# Reshaping a minibinder against ArsD

The target is the arsenical resistance operon transcriptional repressor ArsD, from Chloroflexota.

Target sequence: MNNNRSVRIFMMPQQSSCCGPAVGQTEEEIQSLKSTIEKETGCQVAVSNLFNGGDLTDYPQIVRILNSFGTGALPIIALDGGVVSMGTPTPEQAVLAIKEKINQT

Starting minibinder, 72 residues: SLEFIRRVIMMFIRYVFGGKATKEQLEEVYNLLLKIRNDKELKKEGEKYFTEEDIEKIIKKIEERIEEHENQ

Predicted structure:
């Protein structure tokens, strides 16, 4: 039972572009990821939209990852403030990373 | 101030990483980063978010993107 653990997904919404590769994540992609994590781990899941900005001062590690790796690090998944996954995980990979981190505590 | 650092973080993510930005938006974040580089108090406040090396890298990226707008 993991309902007292908090998962946070850091994402950037896709920008409109007809002429280049899409940057960022769709709402559908993020909701699928959130739903699967909630279902498979029992954790509470919140989504942080990086363009709404205010949370990042509480997460300097996330800012440092973005400085080092750019948007290729998104979505970033953290468990209780600790990063457990970055890049484009499948929902199954994200669940595995979270469960492995839970078992290490 | 922490509010200044928060604004810079939001702007650099939106304008540098977030895809298309106008030249004016790029110049705005560029000037704020120069303030951080040149002000010891701001640099100290921001160091846990971006190192001096990070600031230089981001400034160079922005300069390249501004030059792209000027070449249109």
């Amino acid at each position: 039972m993991n309902n007292n653990r908090s998962v946070r997904i850091f994402m950037m919404p896709q920008q409109s572009s007809c002429c280049g590769p899409a940057v960022g994540q769709t709402e559908e992609e993020i909701q699928s990821l959130k739903s699967t994590i909630e279902k498979e781990t029992g954790c509470q899941v919140a989504v942080s939209n990086l363009f709404n900005g205010g949370d990042l001062t509480d997460y300097p590690q996330i800012v440092r990852i973005l400085n080092s790796f750019g948007t290729g690090a998104l979505p970033i998944i953290a468990l209780d403030g600790g990063v457990v996954s970055m890049g484009t995980p499948t929902p199954e990979q994200a669940v595995l990373a979270i469960k492995e981190k839970i078992n290490q505590t | 101030s922490l509010e200044f650092i928060r604004r810079v973080i939001m702007m650099f993510i939106r304008y540098v990483f977030g895809g298309k930005a106008t030249k004016e938006q790029l110049e705005e974040v560029y000037n704020l980063l120069l303030k951080i580089r040149n002000d010891k108090e701001l640099k100290k406040e921001g160091e846990k978010y971006f190192t001096e090396e990070d600031i230089e890298k981001i400034i160079k990226k922005i300069e390249e993107r501004i030059e792209e707008h000027e070449n249109q």

Every structure and binding outcome here is a computed prediction, not a measurement.

## Helix 1 and the end of helix 3

Round 1 applies R6→L + F17→V + K20→D to the starting design, our first parent (the best design so far). Binder R6 and F17 lie in helix 1 and K20 in a loop, and their contacts are unknown because the parent has no reliable pose. The variant is predicted to be a weaker binder than the parent and is discarded. It has no reliable pose either, so contacts cannot explain the decline.

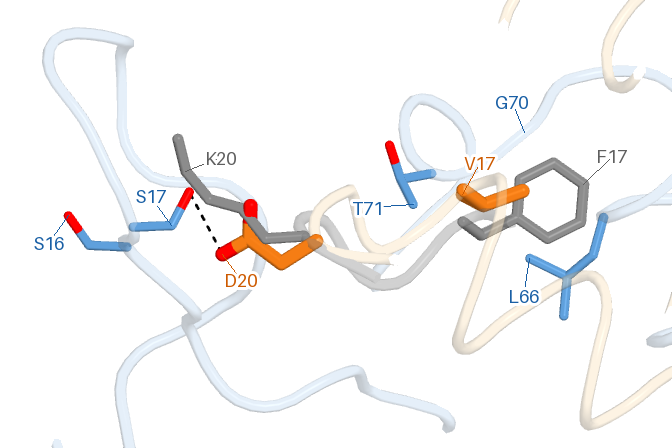
F17→V + K20→D near target S16, S17, L66, G70 and T71, with old side chains gray, new ones orange and target residues blue. Dashes in these pictures mark polar contacts in a single prediction; the description keeps to bonds found in a majority of the models.

Round 2 tries F12→H + Y49→S + F50→L + K57→T, spanning helix 1, helix 3, the following loop and helix 4, again without known contacts. The set probably makes no difference to predicted binding. Replacing three aromatic residues and a lysine leaves the placement just as uncertain, and the parent stays.

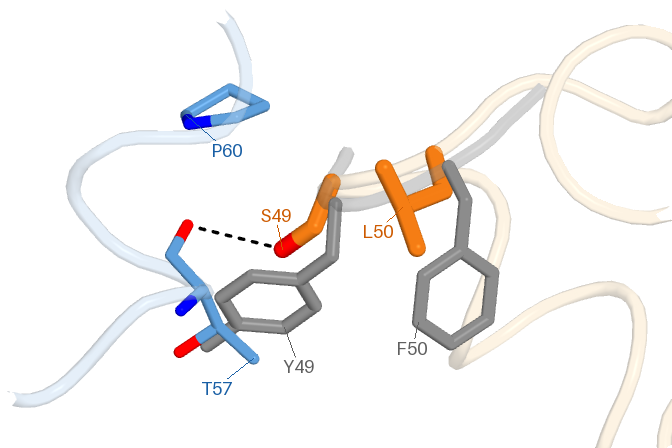
Y49→S + F50→L near target T57 and P60, with the old binder laid onto the new pose.

Round 3 makes F12→V + G18→A in helix 1 and K57→R in helix 4 of the same unplaced parent. With these in place, predicted binding is stronger, and the variant becomes the parent. A defined pose appears: binder A18 packs against target M12 and F51, R57 hydrogen-bonds to the backbone of target N67, and V12 grazes N67. Alanine may steady the helix while offering a methyl group to a hydrophobic patch, though the three substitutions share the credit.

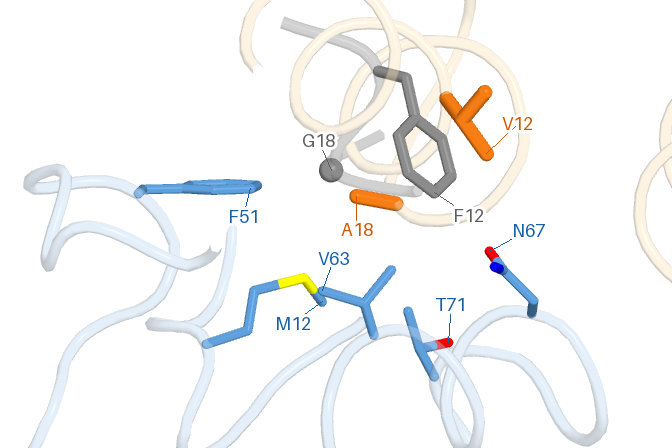
G18→A + F12→V near target M12, F51, V63, N67 and T71.

## The target surface from T57 to N67

Round 4 tests Y49→F + F50→Q. Binder Y49 lies against target T57, P60 and V63, hydrogen-bonds to the T57 backbone, and uses its own backbone to bond to target N67. Binder F50 rests on N67. In the model, the variant badly underperforms the parent and is dropped, with no dependable pose left. Phenylalanine lacks tyrosine's hydroxyl and glutamine lacks an aromatic face, so lost hydrogen bonding, lost packing or both could be responsible.

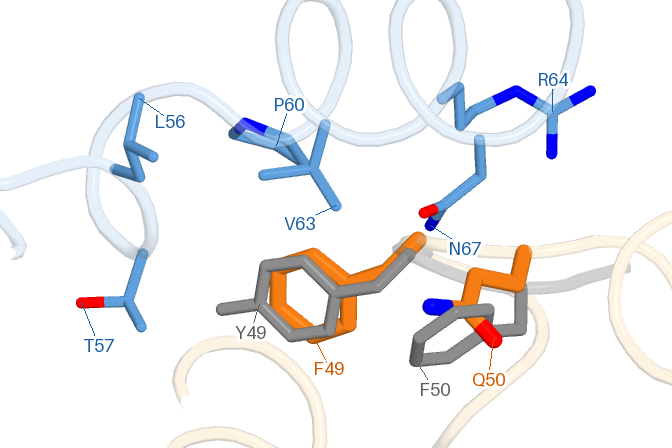
Y49→F + F50→Q near target T57, P60, V63 and N67.

Round 5 combines I13→M + F17→Q + Y49→R. Besides the tyrosine, this replaces binder I13, which packs on target F51, and F17, which packs on target L66 and N67. Set against the parent, the variant is a far weaker predicted binder and is rejected. The pose again becomes uncertain. A flexible, charged arginine seems a poor match for the surface of target P60 and V63, but the helix 1 changes may also contribute.

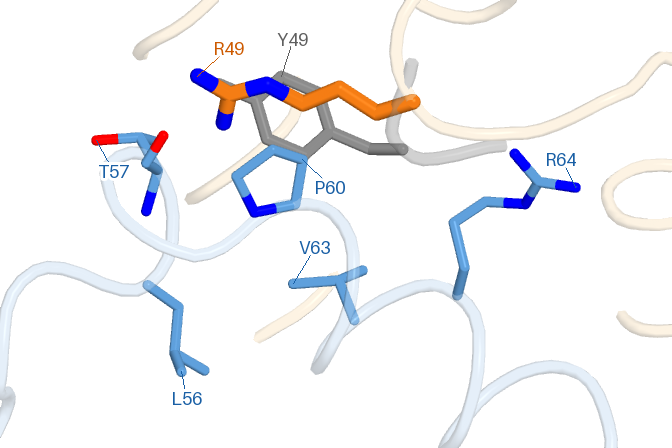
Y49→R near target T57, P60 and V63, with the variant laid onto the parent's pose.

Round 6 pairs I13→V + Y49→Q, shortening the binder side chain on target F51 and replacing the ring on target T57, P60 and V63. The pair probably impairs predicted binding severely, so the parent stands. No trustworthy pose remains. Every replacement of Y49 since a pose emerged has ended this way, suggesting that its ring and hydroxyl both help, although it has never changed alone.

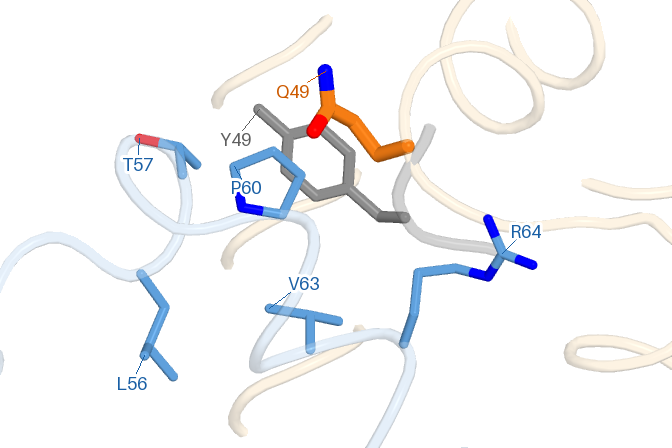
Y49→Q near target T57, P60 and V63, with the variant laid onto the parent's pose.

Round 7 introduces A18→M + D54→T. Binder A18 sits against target M12 and F51, while D54, in helix 4, forms a salt bridge with target R64 and touches N67. With these substitutions, modelled binding is much weaker than the parent's, and neither is kept. The binder can no longer be placed reliably. Threonine cannot supply the charge that pairs with R64, and methionine may crowd a spot that alanine fits.

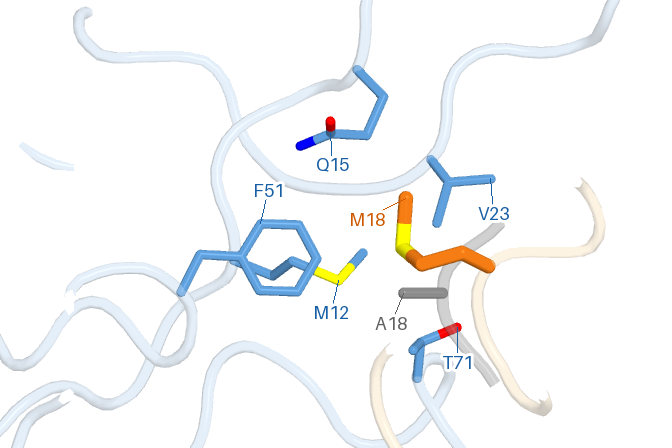
A18→M near target M12, Q15 and F51, with the variant laid onto the parent's pose.

## Target F51, L66 and N67

Round 8 makes I13→V + F17→H in helix 1, where binder I13 meets target F51 and F17 meets target L66 and N67. The variant is predicted to outperform the parent and replaces it. Binder H17 keeps the packing on L66 and adds a hydrogen bond to N67, V13 lightly touches target L50, L56 and L66, and R6 gains contact with target D55. Histidine plausibly suits this mixed surface because its ring can both pack and hydrogen-bond. Since valine is acceptable here, Y49→Q looks the likelier cause of the loss in round 6.

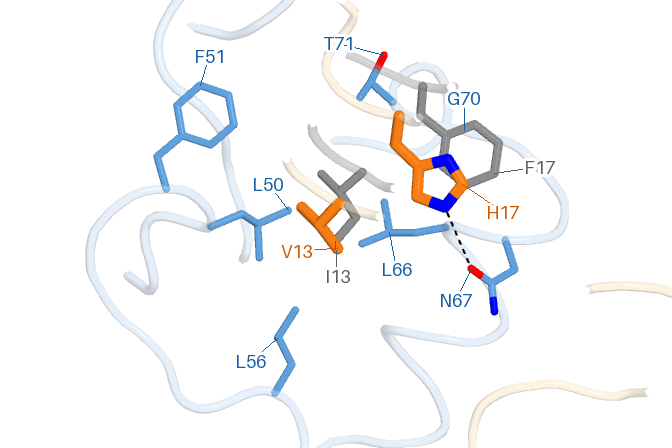
F17→H + I13→V near target L50, F51, L56, L66 and N67.

Round 9 tries R14→D + K48→Q. Binder R14 hydrogen-bonds to the backbone of target F51, and K48, in helix 3, leans on target P60. This variant is expected to bind far more weakly than the parent and is set aside. Binder Q48 still reaches P60, but D14 only skims target L50 and F51, and binder L2 and R6 lose their packing on target T57 and D55. A short, charged side chain beside hydrophobic residues is the likelier problem.

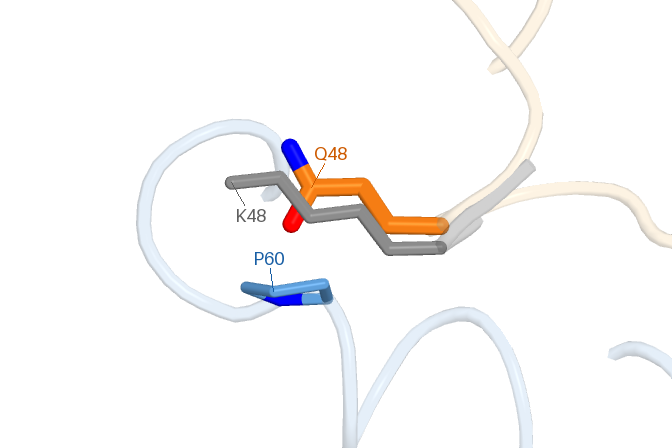
K48→Q beside target P60.

Round 10 tests R14→L + I58→Y, replacing the same arginine and a helix 4 isoleucine that packs on target N67. The pair probably improves predicted binding, and both are carried forward. Binder L14 packs on target F51, as V13 now does, while Y58 both packs on N67 and hydrogen-bonds to it. Binder H17 gives up its bond to N67, D54 gains one, and F50 reaches target V63. The arginine's hydrogen bond is apparently dispensable. Leucine on an aromatic ring and tyrosine beside an amide are both sensible matches, and either may drive the gain.

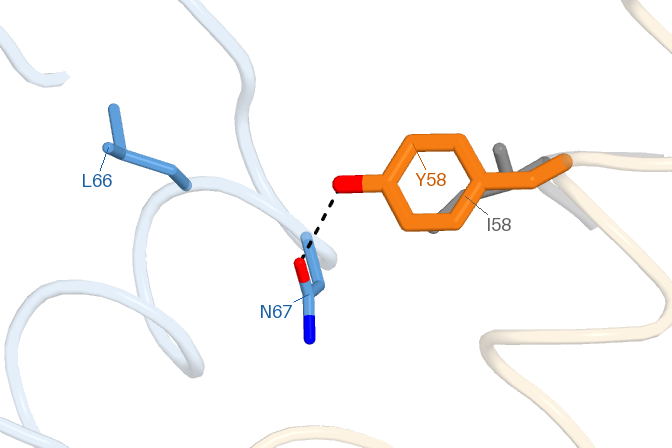
I58→Y beside target L66 and N67.

Round 11 applies I9→P + Y58→T. Binder I9, in helix 1, packs against target L56 and V63, and Y58 engages target N67. With both replaced, computed binding falls far below that of the parent, which is retained. Binder T58 makes no lasting contact, P9 trades hydrophobic packing for a backbone bond to N67, and V13 slips from target F51 to L66. Binder R6 gains a hydrogen bond to target T57 and a salt bridge to target D58, yet these do not compensate. Proline probably distorts the helix, and threonine seems too short to stand in for tyrosine.

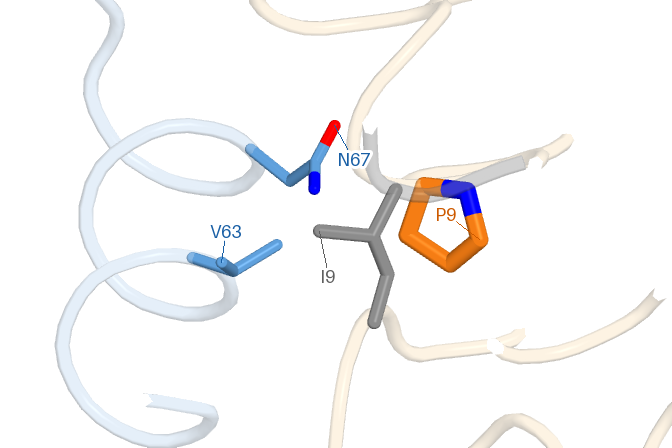
I9→P near target V63 and N67, with the old binder laid onto the new pose.

Round 12 combines E3→P + H17→N + L34→I + Y58→N. Binder E3 and L34 have no steady target contact, H17 packs on target L66 and bonds to its backbone, and Y58 holds target N67. The variant underperforms the parent by a wide predicted margin and is discarded. The pose shifts, with binder N17 and N58 now bonding to the backbones of target L50 and F51, respectively. Binder V13 and A18 leave F51, and F50 leaves target V63. The small amides can hydrogen-bond, but apparently cannot hold the original arrangement as the rings do.

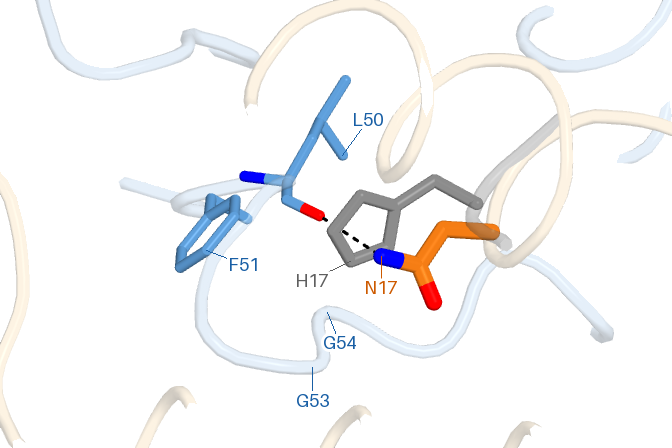
H17→N near target L50, F51, G53 and G54, with the old binder laid onto the new pose.

## Helix 1 and its surroundings

Round 13 makes L14→D + K20→P + Y30→R + G46→A. Of these binder residues, only L14 steadily touches the target, at F51. The variant is a much weaker predicted binder than the parent and is not kept. Its pose is unresolved. As in round 9, aspartate at position 14 accompanies a large loss, which suggests that a carboxylate is unwelcome beside F51, though the other changes could disturb the fold.

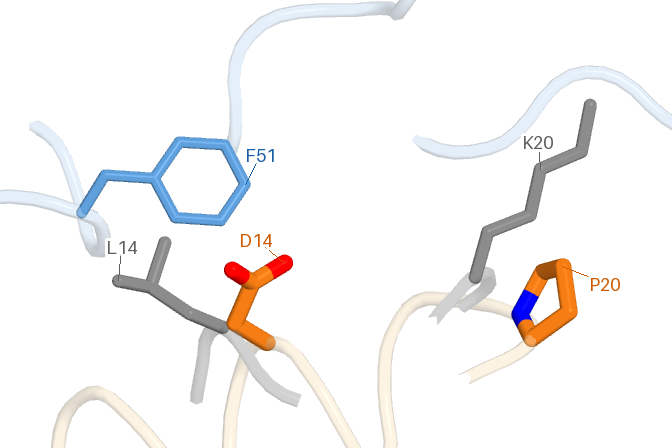
L14→D + K20→P near target F51.

Round 14 tries E3→P + K20→M + Y30→R + L34→I, at binder positions in helix 1, a loop and helix 2 that all lack steady target contacts. The set probably strengthens predicted binding and gives the next parent. Binder M20 just brushes target Q15 and the others remain out of contact, so the contacts do little to explain the gain. The result does suggest that E3→P, L34→I and Y30→R were not the main trouble in rounds 12 and 13.

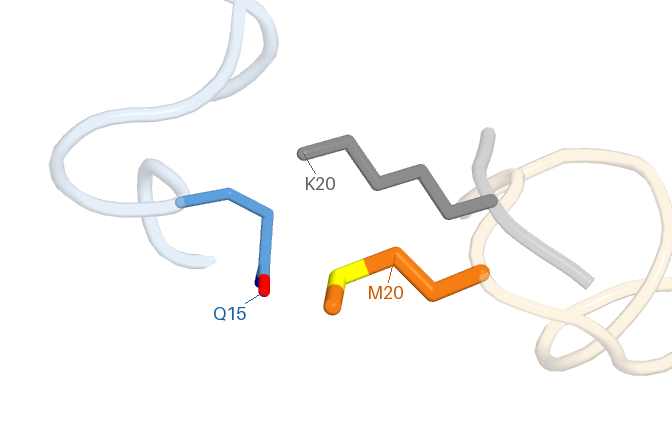
K20→M beside target Q15.

Round 15 pairs V13→P + D54→S. Binder V13 lightly touches target L50 and L56, while D54 makes its salt bridge with target R64 and both packs on and bonds to N67. With these substitutions, predicted binding is far weaker, and the parent stays. No convincing pose survives. Proline in the middle of helix 1 lacks the backbone NH that the helix needs, and serine, like threonine earlier, removes the charge facing R64. Either could suffice.

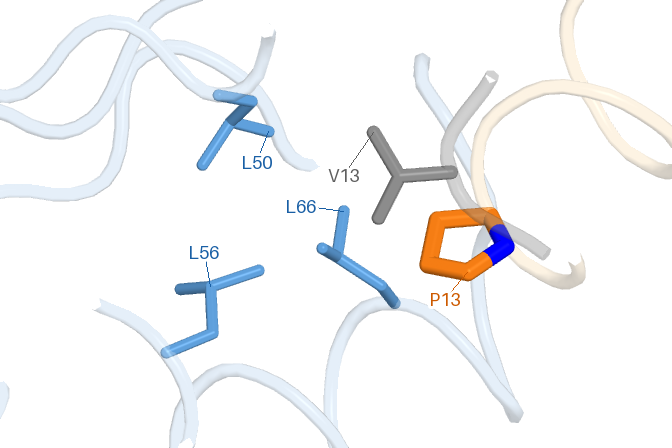
V13→P near target L50, L56 and L66, with the variant laid onto the parent's pose.

Round 16 tests A18→L + Y58→F, enlarging a binder side chain on target F51 and removing the hydroxyl from the ring on target N67. In the model, the variant underperforms the parent and is rejected. Binder L18 packs on target M12 and F51, and F58 still packs on N67 but no longer bonds to it. Binder H17 regains a bond to N67, while D54 loses its contacts there and F50 leaves target V63. The hydroxyl may help organize this polar cluster, or the larger leucine may nudge the binder out of place.

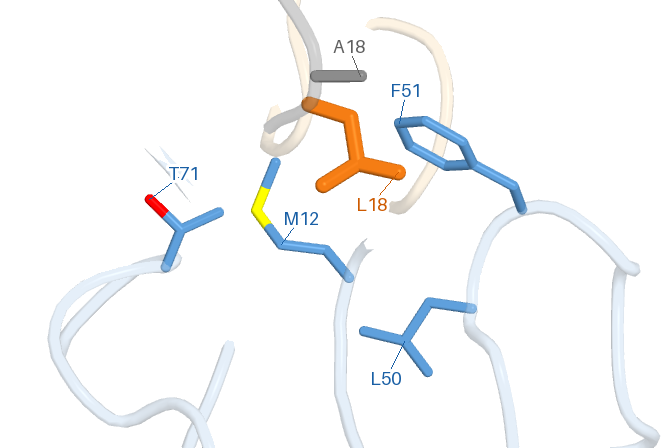
A18→L near target M12, L50, F51 and T71.

Round 17 introduces L2→M + L32→A, near the binder's N-terminus and in helix 2. Neither leucine has a lasting target contact in this parent. The variant is predicted to be the stronger binder and becomes the parent. Binder M2 packs on target T57, while A32 makes no steady contact. Methionine's longer, flexible chain may extend the interface, although an indirect effect of alanine is also possible.

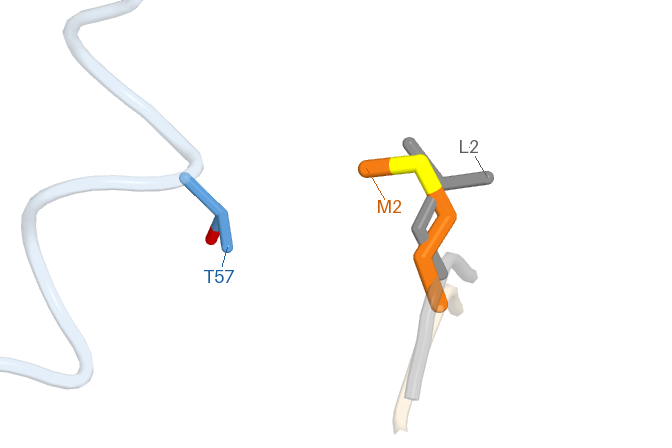
L2→M beside target T57.

Round 18 makes M2→R + A18→G. Binder M2 rests on target T57, and A18 packs on target F51 and bonds through its backbone to target Q15. The pair probably leaves predicted binding unchanged, so the parent is kept. Binder R2 has no steady contact and G18 only grazes target M12 and F51, but V13 gains packing on F51. That may offset the losses, and it suggests that neither M2 nor A18 is essential by this stage.

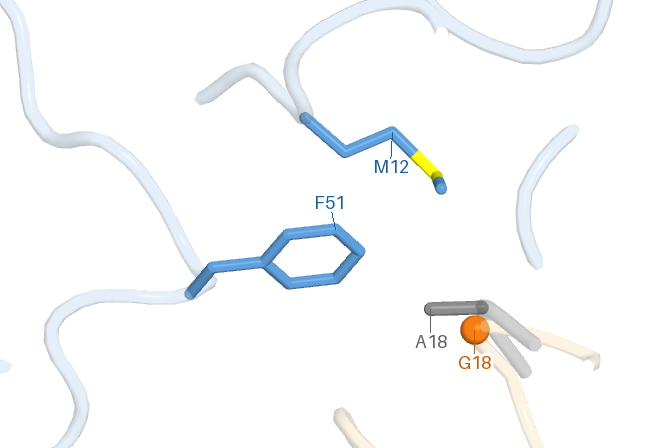
A18→G near target M12 and F51.

## The whole interface

The best design overall comes from round 17 and carries the substitutions of rounds 3, 8, 10, 14 and 17. It is predicted to bind far better than the start, with a confidently modelled interface.

Final sequence: SMPFIRRVIMMVVLYVHAGMATKEQLEEVRNALIKIRNDKELKKEGEKYFTEEDIERYIKKIEERIEEHENQ

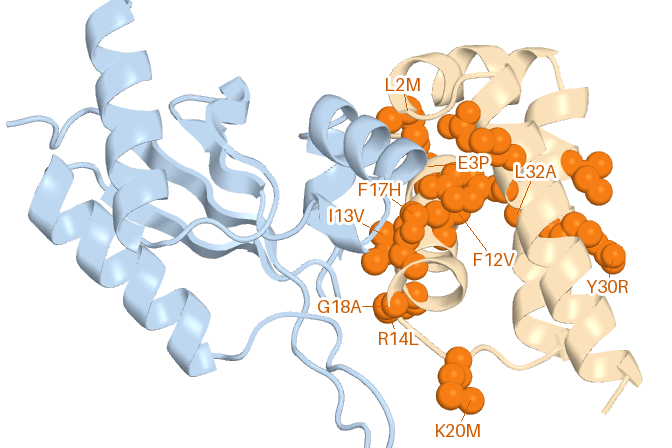
The final complex, with the target pale blue, the binder pale orange and side chains that differ from the start as orange spheres.

Against ArsD, the predictions favor an unbroken helix 1 with a hydrophobic face: binder I9 on target L56 and V63, M10 on G53, V13 on L50, and L14 and A18 on F51. Position 17 does well with histidine, which packs on target L66 and bonds to its backbone, and position 18 fares best in designs that keep it small. Binder M2 and R6 on target T57, and K48 on target P60, line the rim.

On the other side, they favor tyrosine at binder position 49, covering target T57, P60 and V63, with F50 beside it on V63 and N67. Binder position 54 appears to need an acidic side chain for target R64, and position 58 a tyrosine that both packs on and hydrogen-bonds to target N67.

The predictions disfavor aspartate at binder position 14, proline at 9 or 13, loss of the charge at 54, and replacing the rings at 17, 49 and 58 with amide or small polar side chains. Since every substitution came with others, these preferences are inferences from the pattern across rounds.